# Editing a minibinder against a thioredoxin domain-containing protein

The target is a thioredoxin domain-containing protein from Arcobacter.

Target sequence: MKAISNLEQIKEIIASREALIIYFSSKSCSVCKVLKPKIEKEVSSYFDKISFFEIKIEESLEISSYFTVFQAPTILFYLDGKEFLKEGKNISISAFINAIKRPYEMFYGE

Starting binder: SKEEIIEEIIQTIEDFIQQKKIFLLNVSYLLKEGGGSKEALEIIKRLIKAFRKSIIDTIEEIEDLLEELRGGKRKKRKRQ

Computed backbone of the complex, before any changes:
């Protein structure tokens, strides 16, 4: 069995309308390494239906170009087949969680 | 302090240089792999629009920091 690419998996999740977070990082971004586990922990503590992908920008130009991302860190939230939120550089984890909570609860029936 | 403001200006410039490098890598990738296909050109159009905004945001941030360096007050700007 062949594994499908991250871009194919991401496109399938968007097409399914399910919740998806894409976290873009880069090798030159020291903050990205510290921020990733904090985001994953906070997201998993509030939500159980969100798929999470980390994409290293320079190593996945197919994906970063597709989503028009050229800065790290960048976090995208997709729900219902649409980009609900895009945050970059100075990401506040609490603000990000608060911004996606209501749309998530509405989509999944609370 | 003036030294802290100068460091912020330098950091803003360095961040933009990195964004420019990645933007150009993205466009180059799409031209090489897409061969001028309609899909690749549409994505490049979106990249150019987003990068144009990044240029404007960078210029405005530098202008605000320069005003602060001369004794003004920094205006809040929403980042990308």
């Amino acid at each position: 069995m062949k594994a499908i690419s991250n871009l194919e998996q991401i496109k399938e999740i968007i097409a399914s309308r399910e919740a998806l977070i894409i976290y873009f990082s880069s090798k030159s971004c020291s903050v990205c390494k510290v921020l990733k586990p904090k985001i994953e922990k906070e997201v998993s503590s509030y939500f159980d239906k969100i798929s999470f992908f980390e994409i290293k920008i320079e190593e996945s130009l197919e994906i970063s170009s597709y989503f028009t991302v050229f800065q790290a860190p960048t976090i995208l939230f997709y729900l219902d087949g649409k980009e609900f939120l895009k945050e970059g550089k100075n990401i506040s984890i609490s603000a990000f969680i608060n911004a996606i909570k209501r749309p998530y609860e509405m989509f999944y029936g609370e | 302090s003036k030294e802290e403001i100068i460091e912020e200006i330098i950091q803003t410039i360095e961040d933009f240089i990195q964004q420019k490098k990645i933007f150009l890598l993205n466009v180059s990738y799409l031209l090489k792999e897409g061969g001028g296909s309609k899909e690749a050109l549409e994505i490049i159009k979106r990249l150019i629009k987003a990068f144009r905004k990044s240029i404007i945001d960078t210029i405005e941030e530098i202008e605000d920091l320069l005003e602060e360096l001369r004794g003004g007050k920094r205006k809040k700007r929403k980042r990308q």

All structures and binding outcomes here are computed predictions, with no measurements behind them.

1. What does Y29R do to the starting binder, whose Tyr29, in its first helix, rests against target Leu61 and Glu62? The edit is strongly disfavored by the calculation. The variant cannot be placed reliably on the target; arginine probably covers the hydrophobic leucine less well than a ring does.

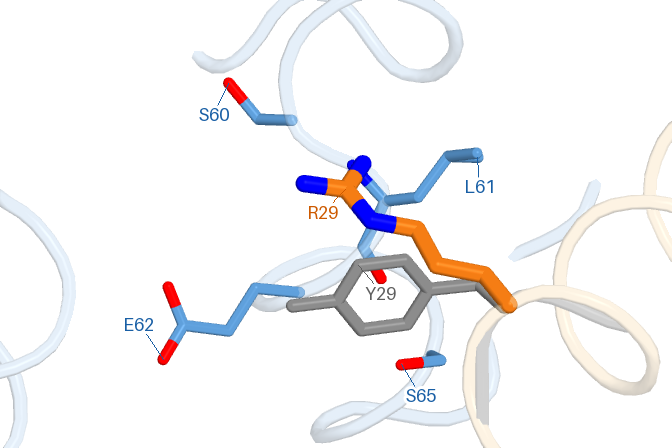
Y29R laid onto the earlier pose near target Leu61 and Glu62, with the old side chain gray, the new one orange and target residues blue. Throughout, dashed lines are the polar contacts of just the one model drawn; the text follows the consensus of the predictions, so the two can differ.

2. How does A50G+F51M fare, given that Ala50 and Phe51, in the binder's second helix, both touch target Phe70? It comes out behind in the prediction, with no dependable binding arrangement. Glycine may loosen the helix, or the lost aromatic contact may matter.

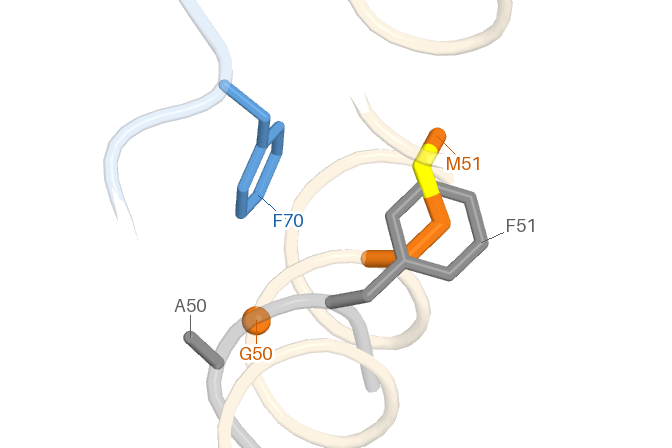
A50G+F51M beside target Phe70.

3. Binder Ile22 nestles against target Ile57 and Phe70, so what follows from I22T? The edit is predicted to impair binding and leaves the new contacts uncertain. Smaller, polar threonine probably suits these hydrophobic neighbors poorly.

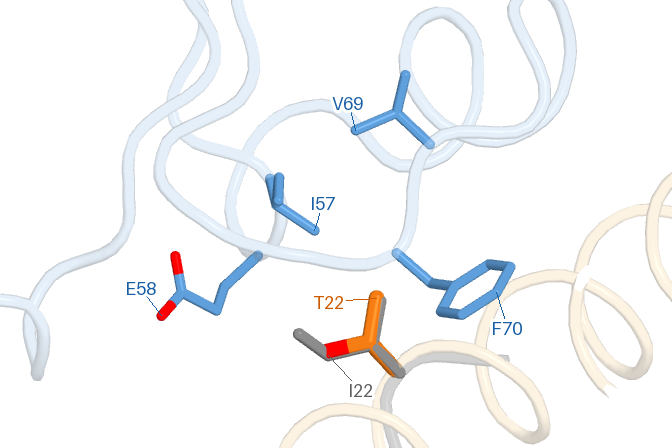
I22T near target Ile57, Glu58, Val69 and Phe70.

4. What about Q19L+R46L, where binder Gln19 touches target Phe70 and hydrogen-bonds to Gln71, and binder Arg46 hydrogen-bonds to the backbone of target Tyr66? The pair is expected to hurt, and no clear placement emerges. Leucine side chains cannot make either bond, though which edit matters is unresolved.

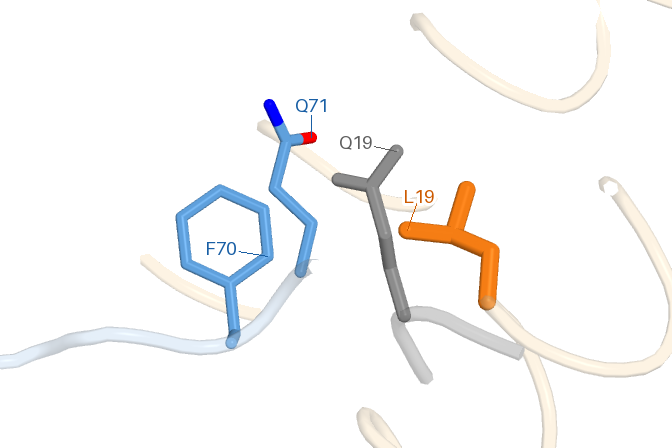
Q19L beside target Phe70 and Gln71.

5. What happens when Y29I puts an aliphatic side chain where binder Tyr29 meets target Leu61 and Glu62? It is predicted to destabilize the complex greatly, leaving the binder's position in doubt. Hydrophobicity alone seems insufficient here, and the ring's reach and flat face may count.

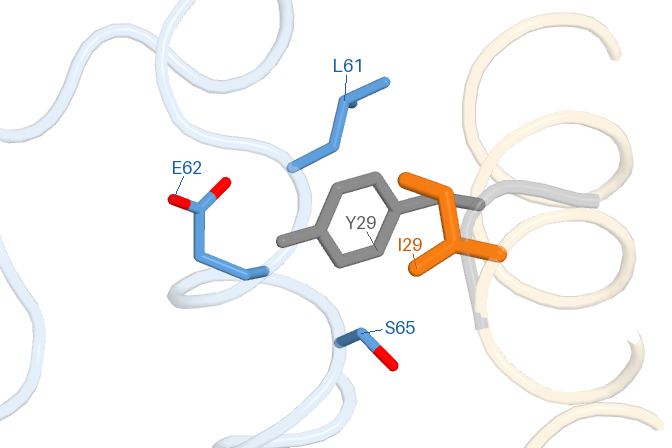
Y29I near target Leu61, Glu62 and Ser65.

6. Binder Phe23 contacts target Phe70, while binder Asn26 touches target Ser65 and hydrogen-bonds to Ser64 and the Val69 backbone. How does F23K+N26R compare with the current lead? It falls far behind in the prediction, without a trustworthy pose. Long, charged side chains may fit badly where a ring and a compact amide sat.

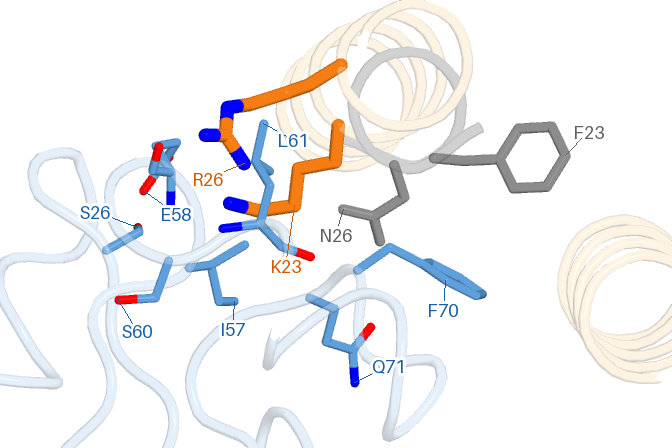
F23K+N26R laid onto the earlier pose, near target Ile57, Glu58, Leu61 and Phe70.

7. What comes of Y29D+S54K, which alters binder Tyr29, against target Leu61 and Glu62, and binder Ser54, against target Phe70? The calculation strongly disfavors it and settles on no reliable arrangement. Aspartate removes the ring and may also repel target Glu62, although this trial cannot separate the edits.

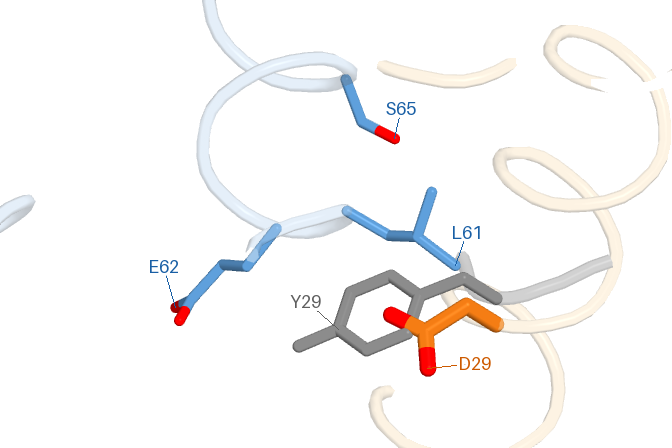
Y29D near target Leu61, Glu62 and Ser65.

8. Binder Gln19 touches target Phe70 and hydrogen-bonds to Gln71, whereas binder Ile55, in the second helix, has no lasting target contact. What does Q19A+I55T do? It is predicted to improve binding and becomes the current lead. Ala19 only grazes those target residues, and Thr55 makes no steady contact, so the contacts do not explain the gain. Alanine's preference for helices might contribute, but either edit could be responsible.

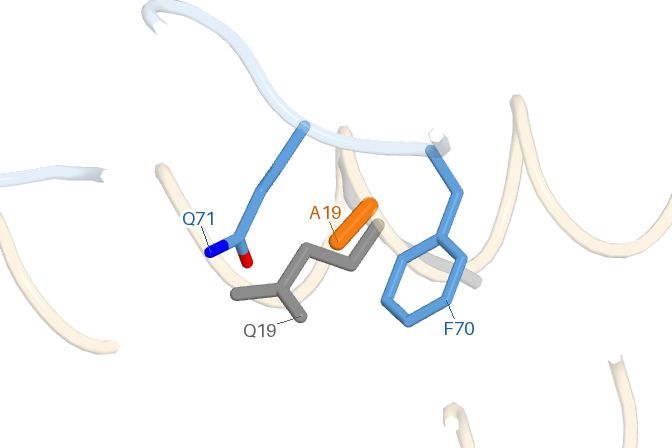
Q19A beside target Phe70 and Gln71.

9. With Q19A+I55T carried forward, what is the effect of E39I, at a second-helix glutamate that just brushes target Tyr66? The edit is expected to hurt. Binder Ile39 has no persistent target contact, and so small a change at the interface offers little explanation.

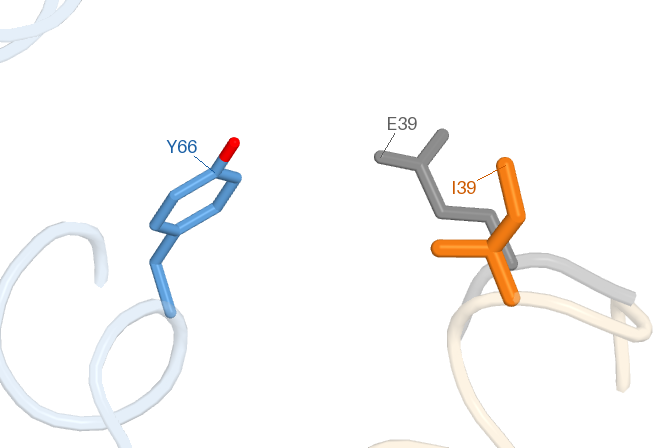
E39I near target Tyr66.

10. How does A19G+L25I fare, when binder Ala19 skims target Phe70 and Gln71 and binder Leu25 lies against target Leu61? It is predicted to impair binding severely, and its placement is uncertain. Glycine and beta-branched isoleucine could each weaken the first helix, and isoleucine may also fit the target leucine less well.

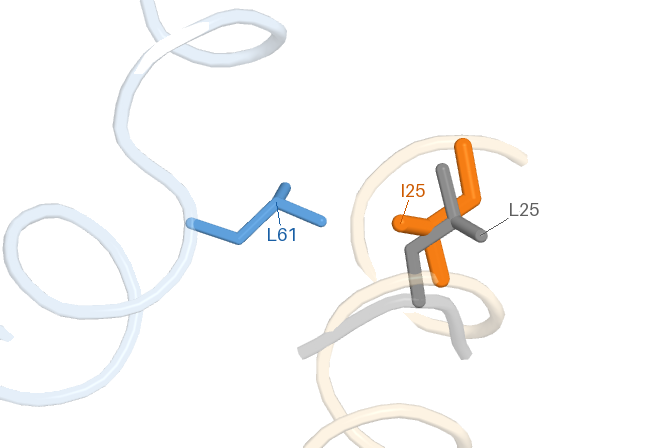
L25I beside target Leu61.

11. Binder Phe23 leans on target Phe70, and binder Leu47 on target Thr68. What if F23V+L47F removes one ring and adds another? The variant comes out far behind in the prediction, with no well-defined interface. Valine may leave a gap, or the new phenylalanine may crowd its neighbors.

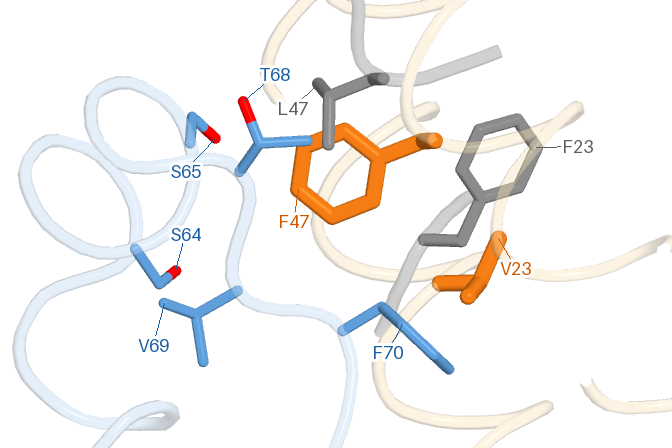
F23V+L47F near target Ser65, Thr68 and Phe70.

12. What does N26A+Y29A do, given that binder Asn26 hydrogen-bonds to target Ser64 and the Val69 backbone, and binder Tyr29 covers target Leu61 and Glu62? It is predicted to destabilize the complex sharply. No dependable pose remains, plausibly because methyl groups replace neither the hydrogen bonds nor the ring's surface.

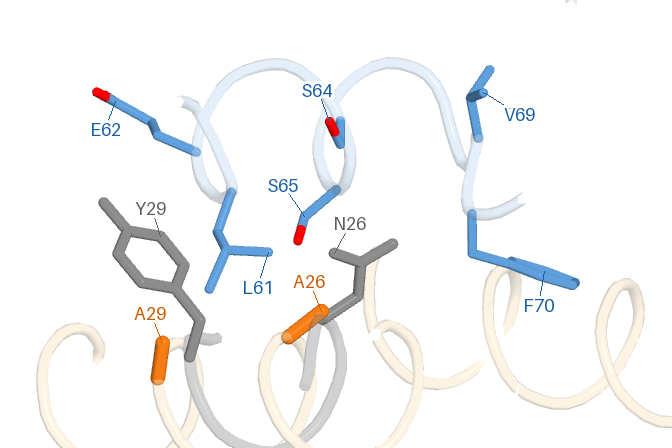
N26A+Y29A near target Leu61, Glu62, Ser64 and Val69.

13. Binder Ala19 lightly meets target Phe70 and Gln71, and one turn along, binder Phe23 presses on the same Phe70. Where does A19R+F23I land? The calculation strongly disfavors it and leaves its contacts unresolved. The lost ring is a plausible cause, as in the other Phe23 variants, but each carries a second edit, here a bulky arginine.

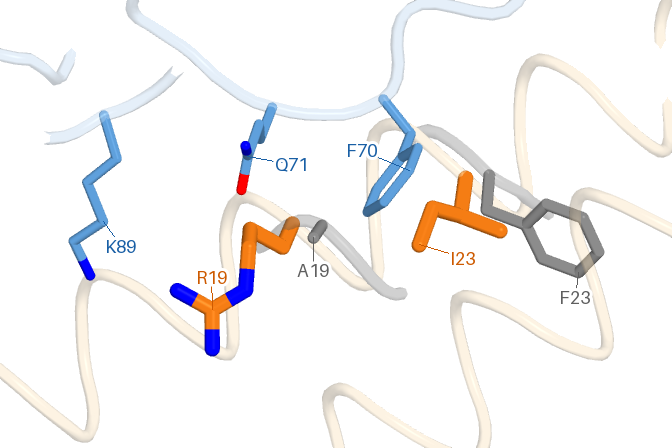
A19R+F23I near target Phe70, Gln71 and Lys89.

14. What happens when L47Q puts an amide where binder Leu47 touches target Thr68? The edit is predicted to impair binding. Gln47 keeps that contact and adds a hydrogen bond to the backbone of target Ser65. The bond may not repay the cost of taking a polar group out of water.

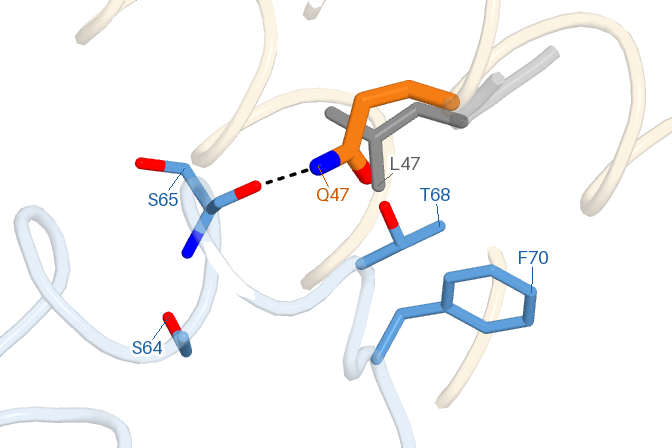
L47Q near target Ser65 and Thr68.

15. In the current lead, binder Gln18 grazes target Ser28 and Phe70, and binder Glu61 forms a salt bridge with target Lys89. How does Q18L+E61S turn out? It is expected to hurt a great deal, and the binder cannot be positioned with confidence. Losing the charge pair is a likely factor, though the leucine may also contribute.

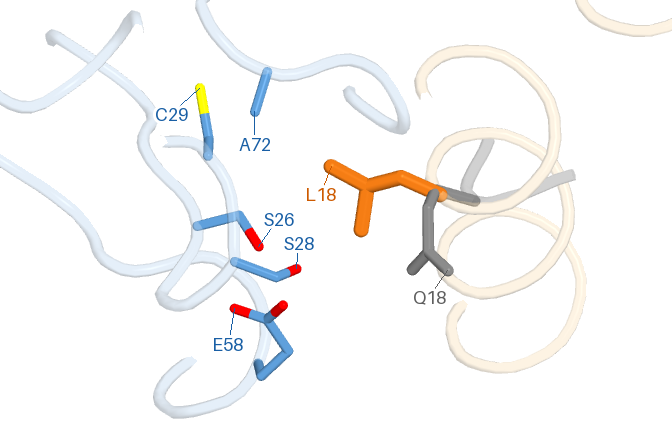
Q18L near target Ser26, Ser28, Cys29 and Glu58.

16. What does Y29R do now that Q19A+I55T is present, with binder Tyr29 still against target Leu61 and Glu62? It again comes out far behind in the prediction, lacking a reliable pose. Any attraction to the target glutamate apparently cannot make up for the ring.

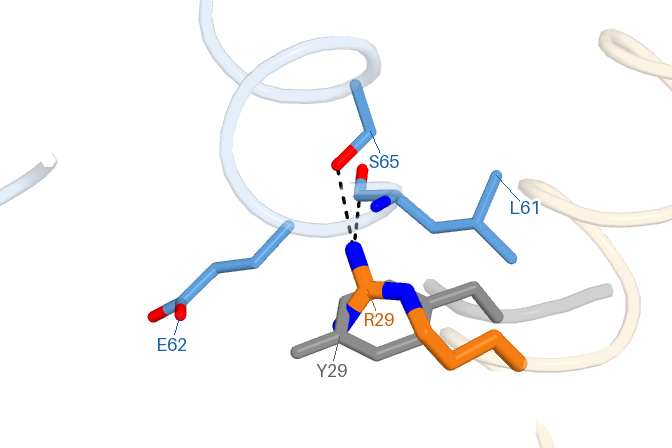
Y29R near target Leu61, Glu62 and Ser65.

17. Binder Asn26 touches target Ser65 and hydrogen-bonds to Ser64 and the Val69 backbone. What if N26Q lengthens it by one methylene? The edit is strongly favored by the calculation and joins the current lead. Gln26 keeps all those interactions, while binder Ala19 now sits against target Gln71 and binder Ile43 gains contact with target Ser65. The longer amide may reach the same partners while letting both helices settle more snugly.

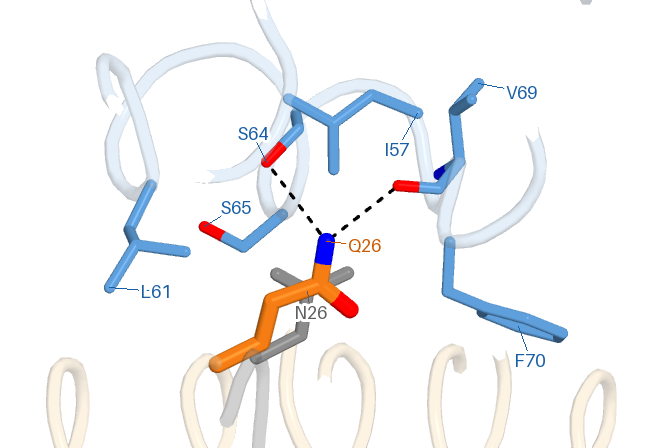
N26Q near target Ser64, Ser65 and Val69.

18. With N26Q carried forward, what does E14I+L25M change, given that binder Glu14 has no steady target partner and binder Leu25 meets target Leu61? Predicted binding stays about the same, so the current lead is kept. Ile14 likewise has no steady partner, and Met25 preserves the leucine contact, suggesting that a flexible hydrophobic side chain can serve here.

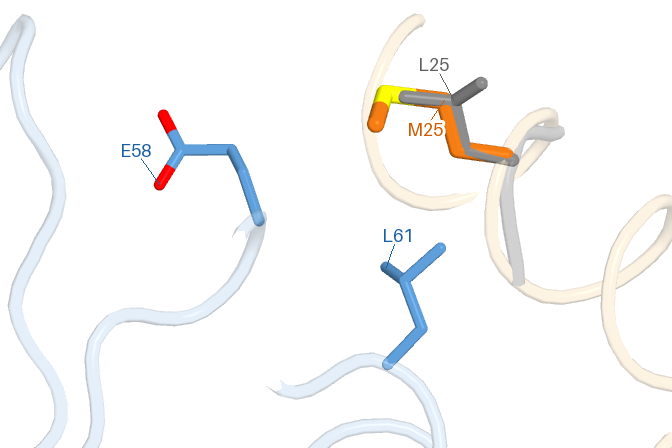
L25M near target Glu58 and Leu61.

19. What does S54K do by itself, where binder Ser54 touches target Phe70? It comes out roughly level in the prediction and is not adopted. Lys54 keeps that contact and hydrogen-bonds to target Gln71, but binder Ala19 loses its contact with Gln71, so the effects may cancel. This points toward Y29D as the trouble in trial 7, although the lead has changed since.

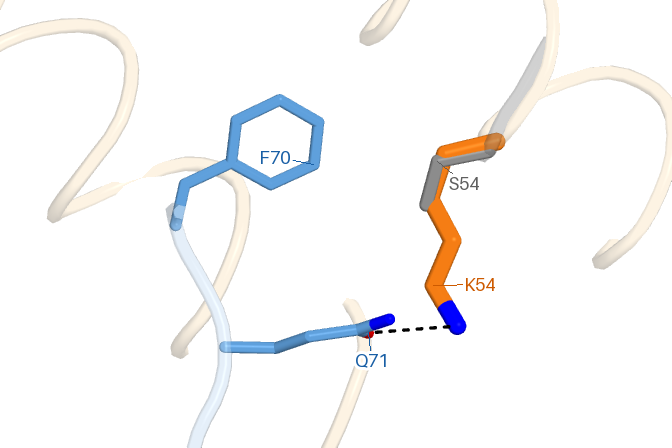
S54K beside target Phe70 and Gln71.

The best design overall carries Q19A+N26Q+I55T. It comes out far ahead of the start in the prediction, with a confidently modelled interface.

Final binder: SKEEIIEEIIQTIEDFIQAKKIFLLQVSYLLKEGGGSKEALEIIKRLIKAFRKSTIDTIEEIEDLLEELRGGKRKKRKRQ

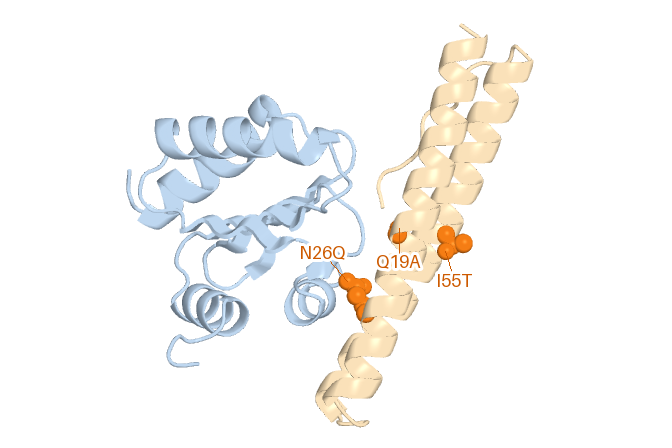
The final complex, with the target pale blue, the binder pale orange and the side chains of Q19A+N26Q+I55T as orange spheres.

The predictions favor a binder that covers the target's surface from Ile57 to Gln71 with hydrophobic side chains around a well-placed amide. Single edits give the clearest guidance. Binder position 26 does much better with glutamine than asparagine, bonding to target Ser64 and the Val69 backbone. Position 29 prefers tyrosine, lying over target Leu61 and Glu62, to arginine or isoleucine. Binder Ile22, against target Ile57 and Phe70, and binder Leu47, against target Thr68, both outdo the polar replacements tried.

Paired edits give less certain advice. They support keeping binder Phe23, Ala50 and Phe51 around target Phe70, alanine at binder position 19, and leucine or methionine at 25. They also support retaining the hydrogen bond from binder Arg46 to the target Tyr66 backbone and the salt bridge from binder Glu61 to target Lys89. The predictions argue against removing interface rings, putting glycine in the helices, or trading a hydrophobic side chain for a polar one just to add a hydrogen bond.